The target is an RsiG-like domain-containing protein from Nitriliruptor sp.

Target sequence: MSGPGTGANEVDAALVDLPSPEALLSEAALEQLDTLDTDDLRRIRSECEAAEEGISYARRLLQGRLDILRAALDQSDHPDAGQLLAALPAIMADRGHVSDPAQARSLRVRVPADAERYAAVIDAVIAEDEVLDESGSDLSDLERVVEVLTQVEHELSARRRALFARIDGLRAELLARYKDGRADVRDLLG

Starting minibinder sequence: MKFEEQIEILKKLLFILDKSSKEIMKNFPGNPKSSYTISLKFSNIKFLIIILIKILEKEEKKEE

A model of the two together, with the target as the first chain:
Amino acid sequence: MSGPGTGANEVDAALVDLPSPEALLSEAALEQLDTLDTDDLRRIRSECEAAEEGISYARRLLQGRLDILRAALDQSDHPDAGQLLAALPAIMADRGHVSDPAQARSLRVRVPADAERYAAVIDAVIAEDEVLDESGSDLSDLERVVEVLTQVEHELSARRRALFARIDGLRAELLARYKDGRADVRDLLG
Amino acid sequence: MKFEEQIEILKKLLFILDKSSKEIMKNFPGNPKSSYTISLKFSNIKFLIIILIKILEKEEKKEE
Repeated sequence: MSGPGTGANEVDAALVDLPSPEALLSEAALEQLDTLDTDDLRRIRSECEAAEEGISYARRLLQGRLDILRAALDQSDHPDAGQLLAALPAIMADRGHVSDPAQARSLRVRVPADAERYAAVIDAVIAEDEVLDESGSDLSDLERVVEVLTQVEHELSARRRALFARIDGLRAELLARYKDGRADVRDLLG
Repeated sequence: MKFEEQIEILKKLLFILDKSSKEIMKNFPGNPKSSYTISLKFSNIKFLIIILIKILEKEEKKEE
């Protein structure tokens, strides 16, 4: 009944096509991994790992878009095409070099199989707004887009952390079963 | 008129870039790290062109 965060609900709705950590393994189930059979643990771990790859890729796509938009906004009151083009070499060289250990963590660095879908979801957030209309107002539309995309990046980072927590728990349980003779090495390598 | 022509050229470039980048990524045999980096760069170039088109469209309206 309560709808406390309209903005959070809008971001969640926009990302419905992207993996949800709760849907893959509920928080309650994460607390009770010892009750799941080994085949389910391995399957869910594989699903979480694939989801983490996709979420991390989408997050990096979004960070690149934010870099571009912020560069356009940093150019005084009236960024123009010439000034943005002049910044192109710096934009293309800078992929958002954040040294945050959580951001640097990724199990595999590769293009996900459905990379185009992740890009389409991110771009749909921008296009759905249609706030880049014909009004002729300043760059207020871009400022709004940056605000929305920043909220999306926050959600993707939260999903990424939640997926790592699940992967870590699943790996620990599978390792414990291997040590107890209740699983073989294939369950650990996934 | 001049803005209109620039906008049309950029839209055609975006279409060609999108089609070409998808074909390159589909057939590129490089290692996973190189493919990952190139994919992100193509995506960012396409997005930059979209922003340039929007800026030019606003500049065209100001000239009217």

All structures, and all judgments of whether binding rises, falls or holds, are computed rather than measured.

## Step 1: S39N and F47L

The binder is altered by S39N and F47L, and its predicted grip on the target is greatly loosened. Both positions lie in the binder's second helix, where S39 hydrogen-bonds to the target's Y57 and F47 rests against its R65, I68, L69 and I126. The variant cannot be placed reliably on the target, so its contacts are unknown and either edit could be responsible.

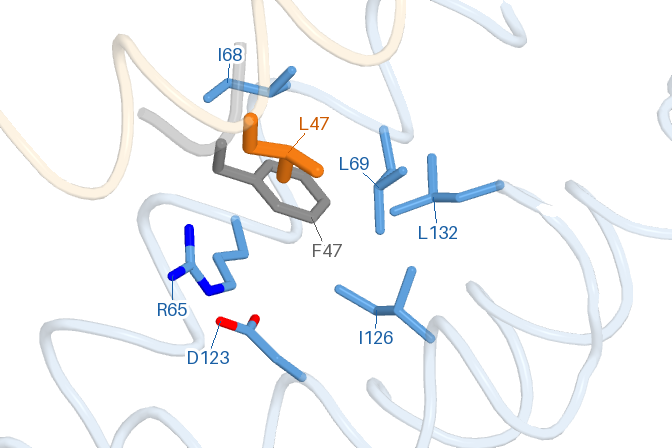
F47L near target R65, I68, L69 and I126, with the old side chain gray, the new one orange and target residues blue. Throughout, dashed lines are the polar contacts of just the one model drawn; the text follows the consensus of the predictions, so the two can differ.

## Step 2: I45M and L52Y

With I45M and L52Y, predicted binding is on par with that of the parent sequence, the best design so far. M45 only grazes the target's M92, which I45 lay against. Y52 keeps the leucine's contacts with target A81 and L85 but loses L84. The binder's N44 gains hydrogen bonds to target R65, perhaps offsetting the thinner nonpolar contact. Neither edit is kept.

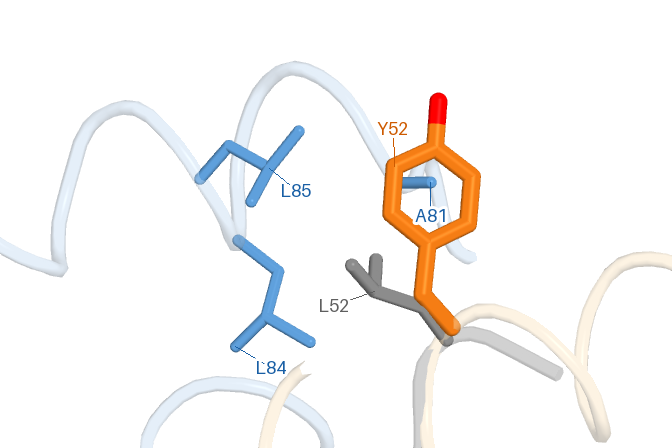
L52Y beside target A81, L84 and L85.

## Step 3: K41N and K62H

According to the prediction, the K41N, K62H variant binds much like the parent sequence. N41 leans on the target's M92 as the lysine did, so this contact seems not to need a long, charged side chain. Near the binder's C-terminus, K62 only brushed target H78, and H62 finds no lasting partner. The parent sequence stays.

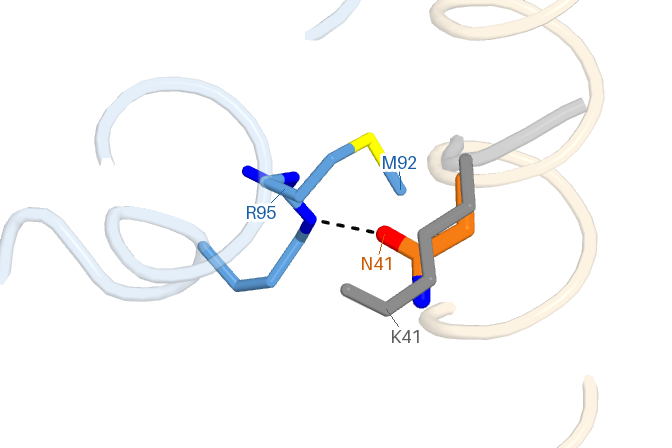
K41N with target M92 and R95.

## Step 4: K41N and K62F

K41N is now paired with K62F, and the modelled grip is kept about as it was. N41 again meets the target's M92, while F62 makes no stable contact. A hydrophobic ring presumably helps little without a surface to cover. As in step 3, the binder's K61 loses its hydrogen bond to the backbone of target E134 at no evident cost. Both edits are dropped.

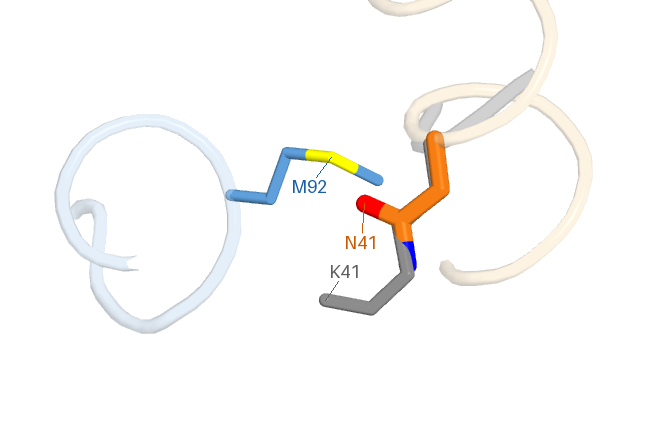
K41N next to target M92.

## Step 5: L40A and I55T

After L40A and I55T, computed binding is level with that of the parent sequence. L40 covered the target's Y57, R60 and L61, which the short alanine scarcely reaches, and position 55 trades target D80 for P79. New hydrogen bonds, from binder N44 to target R65 and binder K62 to target H78, may compensate for the smaller side chains. The edits are not carried forward.

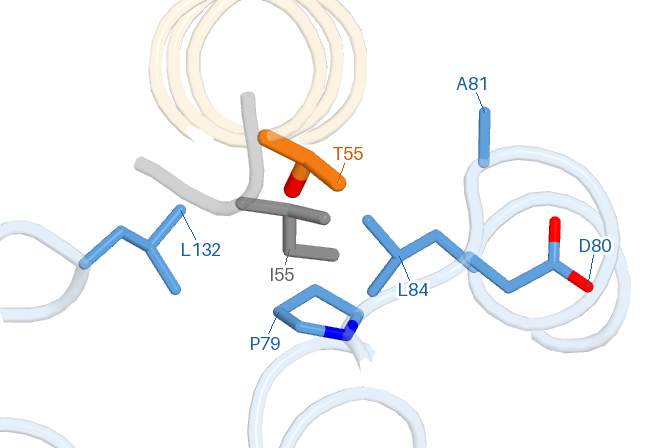
I55T among target P79, D80, A81 and L84.

## Step 6: K22F and L48N

The K22F, L48N variant is predicted to bind far worse than the parent sequence. K22, in the binder's first helix, formed a salt bridge with the target's E116, and L48 sat against its I68, L84 and L88. No trustworthy arrangement of the complex emerges. Burying a polar amide among nonpolar side chains is usually costly, but phenylalanine cannot keep the salt bridge either, so the blame remains undivided.

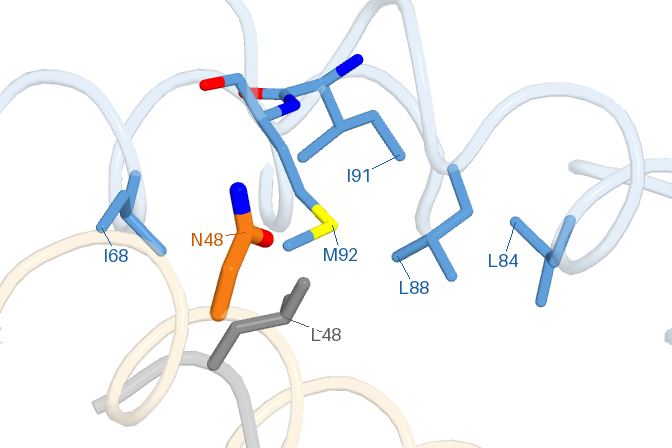
L48N facing target I68, L84 and L88.

## Step 7: I45L and L48F

The binder takes I45L and L48F, and its predicted hold on the target tightens. F48 retains the leucine's contacts with target I68, L84 and L88 and extends to L85 and I91. L45 only skims target L88 and M92, while the binder's N44 gains a hydrogen bond to target R65. Fuller coverage of the hydrophobic patch by the ring is the likeliest explanation, though the edits are not tested apart. Both enter the parent sequence.

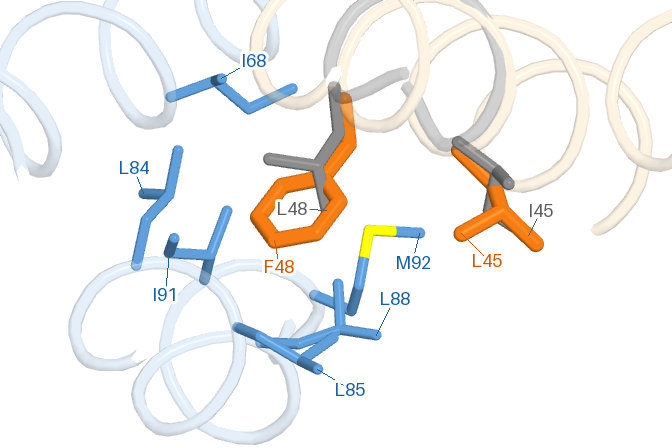
L48F and I45L with target I68, L84, L85, L88, I91 and M92.

## Step 8: E57N and K58V

Following E57N and K58V, modelled binding is better than that of the parent sequence. E57 had no consistent partner, and N57 lightly meets the target's L132 and E134. K58 lay against target D138, and V58 adds P79 and S137, touching two loops. The binder's K54 and I55 also gain target L139 and L84, respectively. A compact valine may let this end of the helix settle closer, and removing E57 may ease repulsion from the acidic loop. Both edits are carried forward.

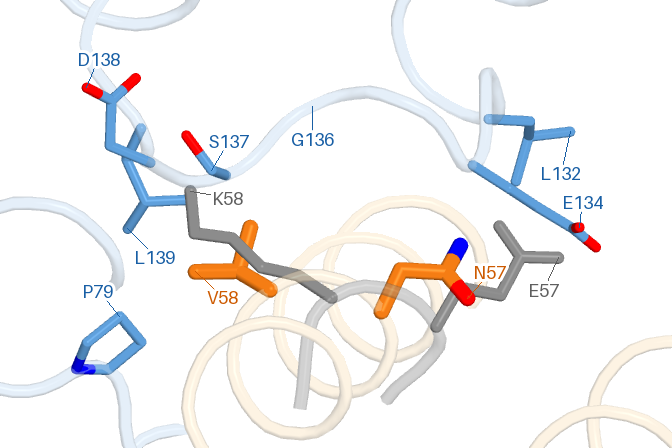
K58V and E57N near target P79, L132, E134, S137 and D138.

## Step 9: I50K and E59L

By the prediction, the I50K, E59L variant binds about as well as the parent sequence. K50 preserves the isoleucine's contacts with target E128 and L132 and adds a salt bridge to E128. E59 hydrogen-bonded to the backbone of target D80 and A81, but also sat close to D80's negative charge. L59 gives up both the bonds and the repulsion, touching only target P79. Gains and losses appear to cancel, and neither edit is retained.

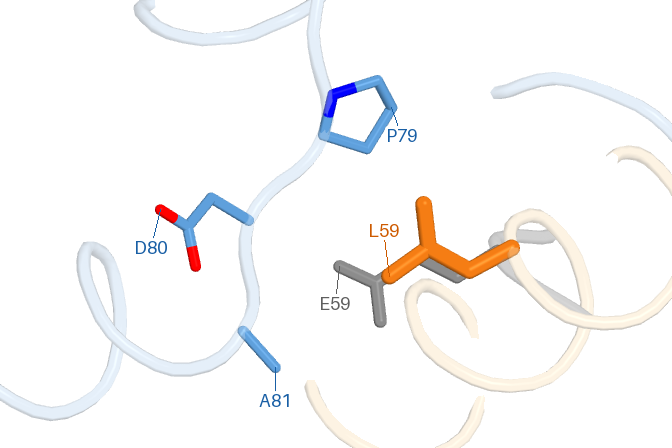
E59L beside target P79, D80 and A81.

## Step 10: V58H and E59L

V58H and E59L together loosen the binder's predicted grip. H58 meets the target's L139 in place of the valine's P79, S137 and D138. L59 again lacks the glutamate's hydrogen bonds and now hardly reaches target P79. Since E59L was tolerated in step 9, the bulkier histidine is the natural suspect, although I50K may have masked a cost there. The parent sequence is unchanged.

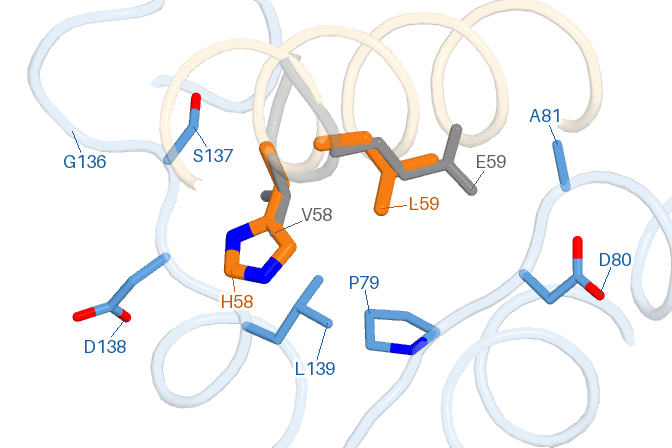
V58H and E59L with target P79, D80, A81, S137, D138 and L139.

## Step 11: S39Y and F48L

With S39Y and F48L, expected binding is worse than that of the parent sequence. Y39 lies against the target's Y57 and V111 but forfeits the serine's hydrogen bond to Y57. Returning position 48 to leucine surrenders target L85 and I91. This fits the idea that the ring fills that patch better, though S39Y could account for some or all of the decline. Both are discarded.

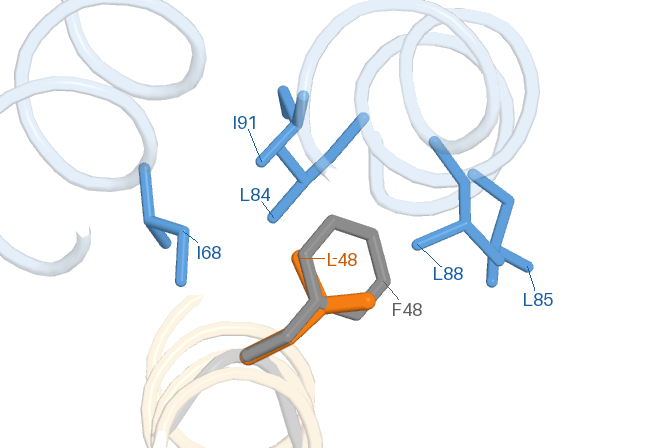
F48L facing target I68, L84, L85, L88 and I91.

## Step 12: S39Y and L52I

The S39Y, L52I variant is computed to bind worse than the parent sequence. I52 keeps the target's A81 and L84 and adds L85. Y39 spreads over target Y57, V111 and A115, again without the hydrogen bond. Wider contact evidently does not guarantee a better prediction. Every variant replacing S39 has fared worse, suggesting that a small hydroxyl side chain suits the spot, although each carried a second edit.

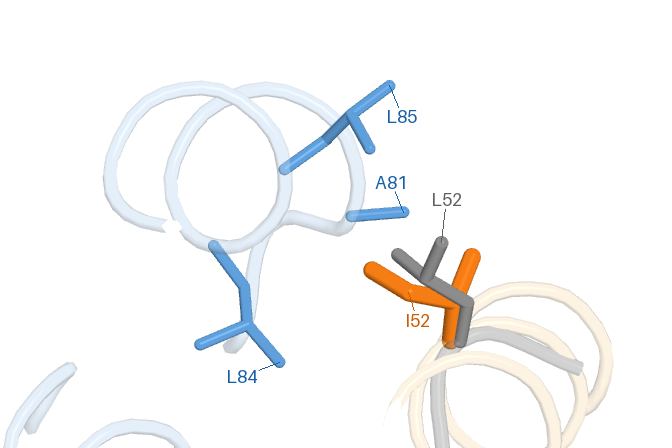
L52I beside target A81, L84 and L85.

## Step 13: S43P and L45S

The binder receives S43P and L45S, and its modelled hold weakens sharply. S43 hydrogen-bonded to the target's R65 through both side chain and backbone, whereas L45 only grazed target L88 and M92. The variant yields no dependable complex to inspect. Proline lacks the hydroxyl and tends to break a helix from within, making it the more plausible cause. Neither edit is kept.

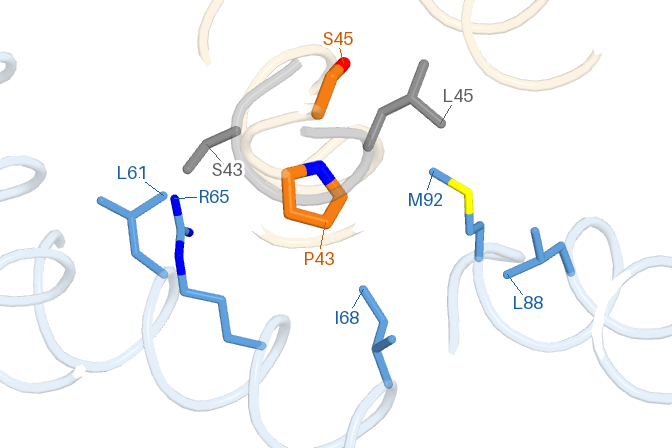
S43P and L45S near target L61, R65, L88 and M92.

## Step 14: S43Y and I53Q

After S43Y and I53Q, predicted binding is far below that of the parent sequence. Q53 maintains the isoleucine's contact with the target's L132. Y43 reaches target L61, E116 and A119, but the hydrogen bonds to R65 are gone, as is the salt bridge from binder K41 to target D94. The new contacts seem a poor substitute for serine's polar fit, though I53Q may contribute. The parent sequence stands.

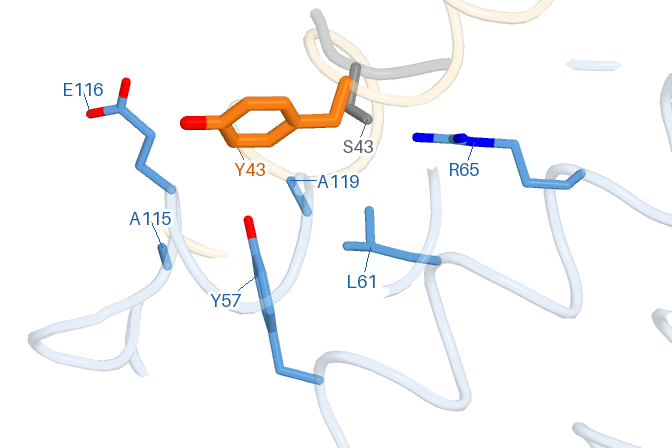
S43Y among target L61, R65, E116 and A119.

## Step 15: K33L and L56H

In the prediction, the K33L, L56H variant binds worse than the parent sequence. K33 had only a glancing contact with the target's V109, and L33 has no persistent one. L56 rested on target A81, which H56 scarcely meets, and the binder's E59 loses its hydrogen bond to the backbone of target D80. The more polar histidine may sit poorly against A81's methyl group and unsettle its neighbours. The edits are dropped.

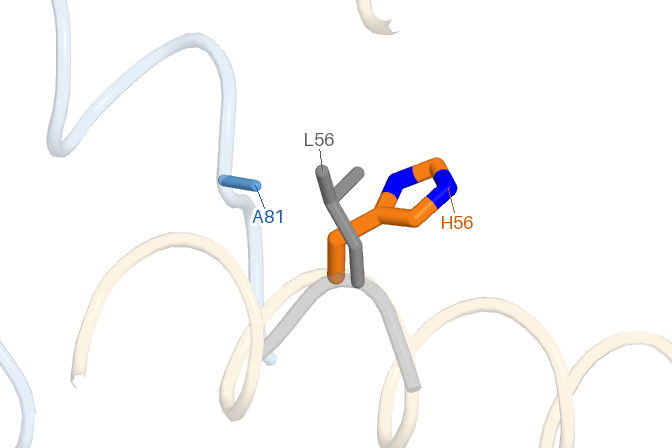
L56H next to target A81.

## Step 16: P32S and F47T

P32S and F47T slacken the binder's computed grip. P32 lay against the target's R110, while S32 merely brushes V109. T47 hydrogen-bonds to target R65 and still touches I68, but no longer reaches L69 or I126. Together with step 1, this suggests that position 47 benefits from a large ring, though neither step changes it alone. Neither edit is carried forward.

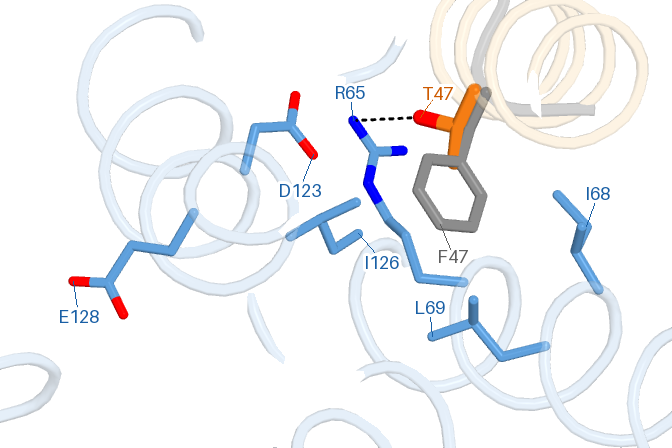
F47T with target R65, I68, L69 and I126.

## Step 17: S43V and E59A

With S43V and E59A, modelled binding falls below that of the parent sequence. V43 touches the target's L61 but makes no hydrogen bond to R65, and the binder's N44 loses its own bond to that arginine. A59 retains no stable target contact. Both losses may matter, but proline, tyrosine and valine at position 43 all lack serine's small polar side chain, and all accompany a decline. The edits are set aside.

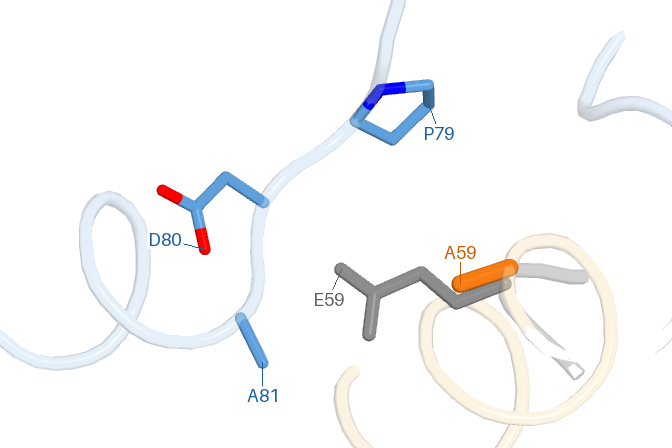
E59A near target P79, D80 and A81.

## Step 18: E59M and K61L

The E59M, K61L variant is predicted to bind about the same as the parent sequence. M59 lies along the target's P79, D80 and A81, without the glutamate's hydrogen bonds or its repulsion. K61 hydrogen-bonded to the backbone of target E134 and rested on S135, whereas L61 only skims the loop from E134 to S137. These polar contacts appear dispensable in this combination, and the parent sequence remains.

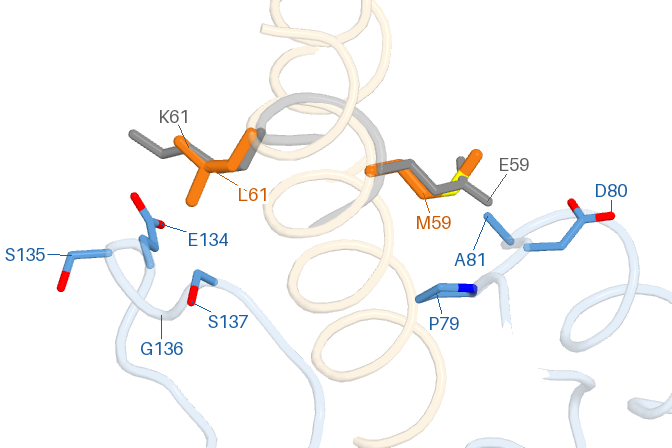
E59M and K61L with target P79, D80, A81 and E134 to S137.

## The resulting design

The best design is the one from step 8, carrying I45L, L48F, E57N and K58V. It is predicted to bind far better than the starting design, with a confidently modelled interface.

Final sequence: MKFEEQIEILKKLLFILDKSSKEIMKNFPGNPKSSYTISLKFSNLKFFIIILIKILNVEEKKEE

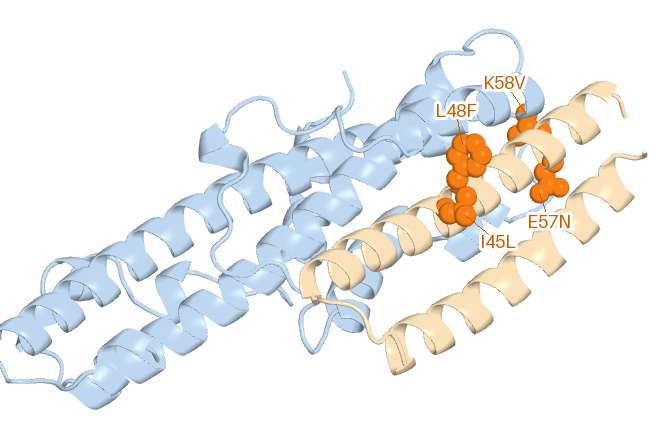
The whole final complex, with the target pale blue, the binder pale orange and side chains that differ from the start shown as orange spheres.

## What this target wants

Because edits came in pairs, preferences at single positions are inferences. The predictions favor a binder helix with a large hydrophobic centre: F47 against the target's R65, I68, L69 and I126, and F48 against its I68, L84, L85, L88 and I91. The binder's I51, L52, I55 and L56 extend that nonpolar face, and a compact V58 fits between the target's loops at P79 and D138, with a neutral N57 alongside.

Earlier in the helix, the predictions favor small hydrogen-bonding side chains, S39 for target Y57 and S43 for target R65, with the binder's N44 also engaging R65. Binder positions 40, 41, 45, 50, 59, 61 and 62 appear more forgiving.

The changes to avoid are smaller or polar residues at binder positions 47 and 48, larger replacements for either serine, proline in mid-helix, and histidine at 56 or 58.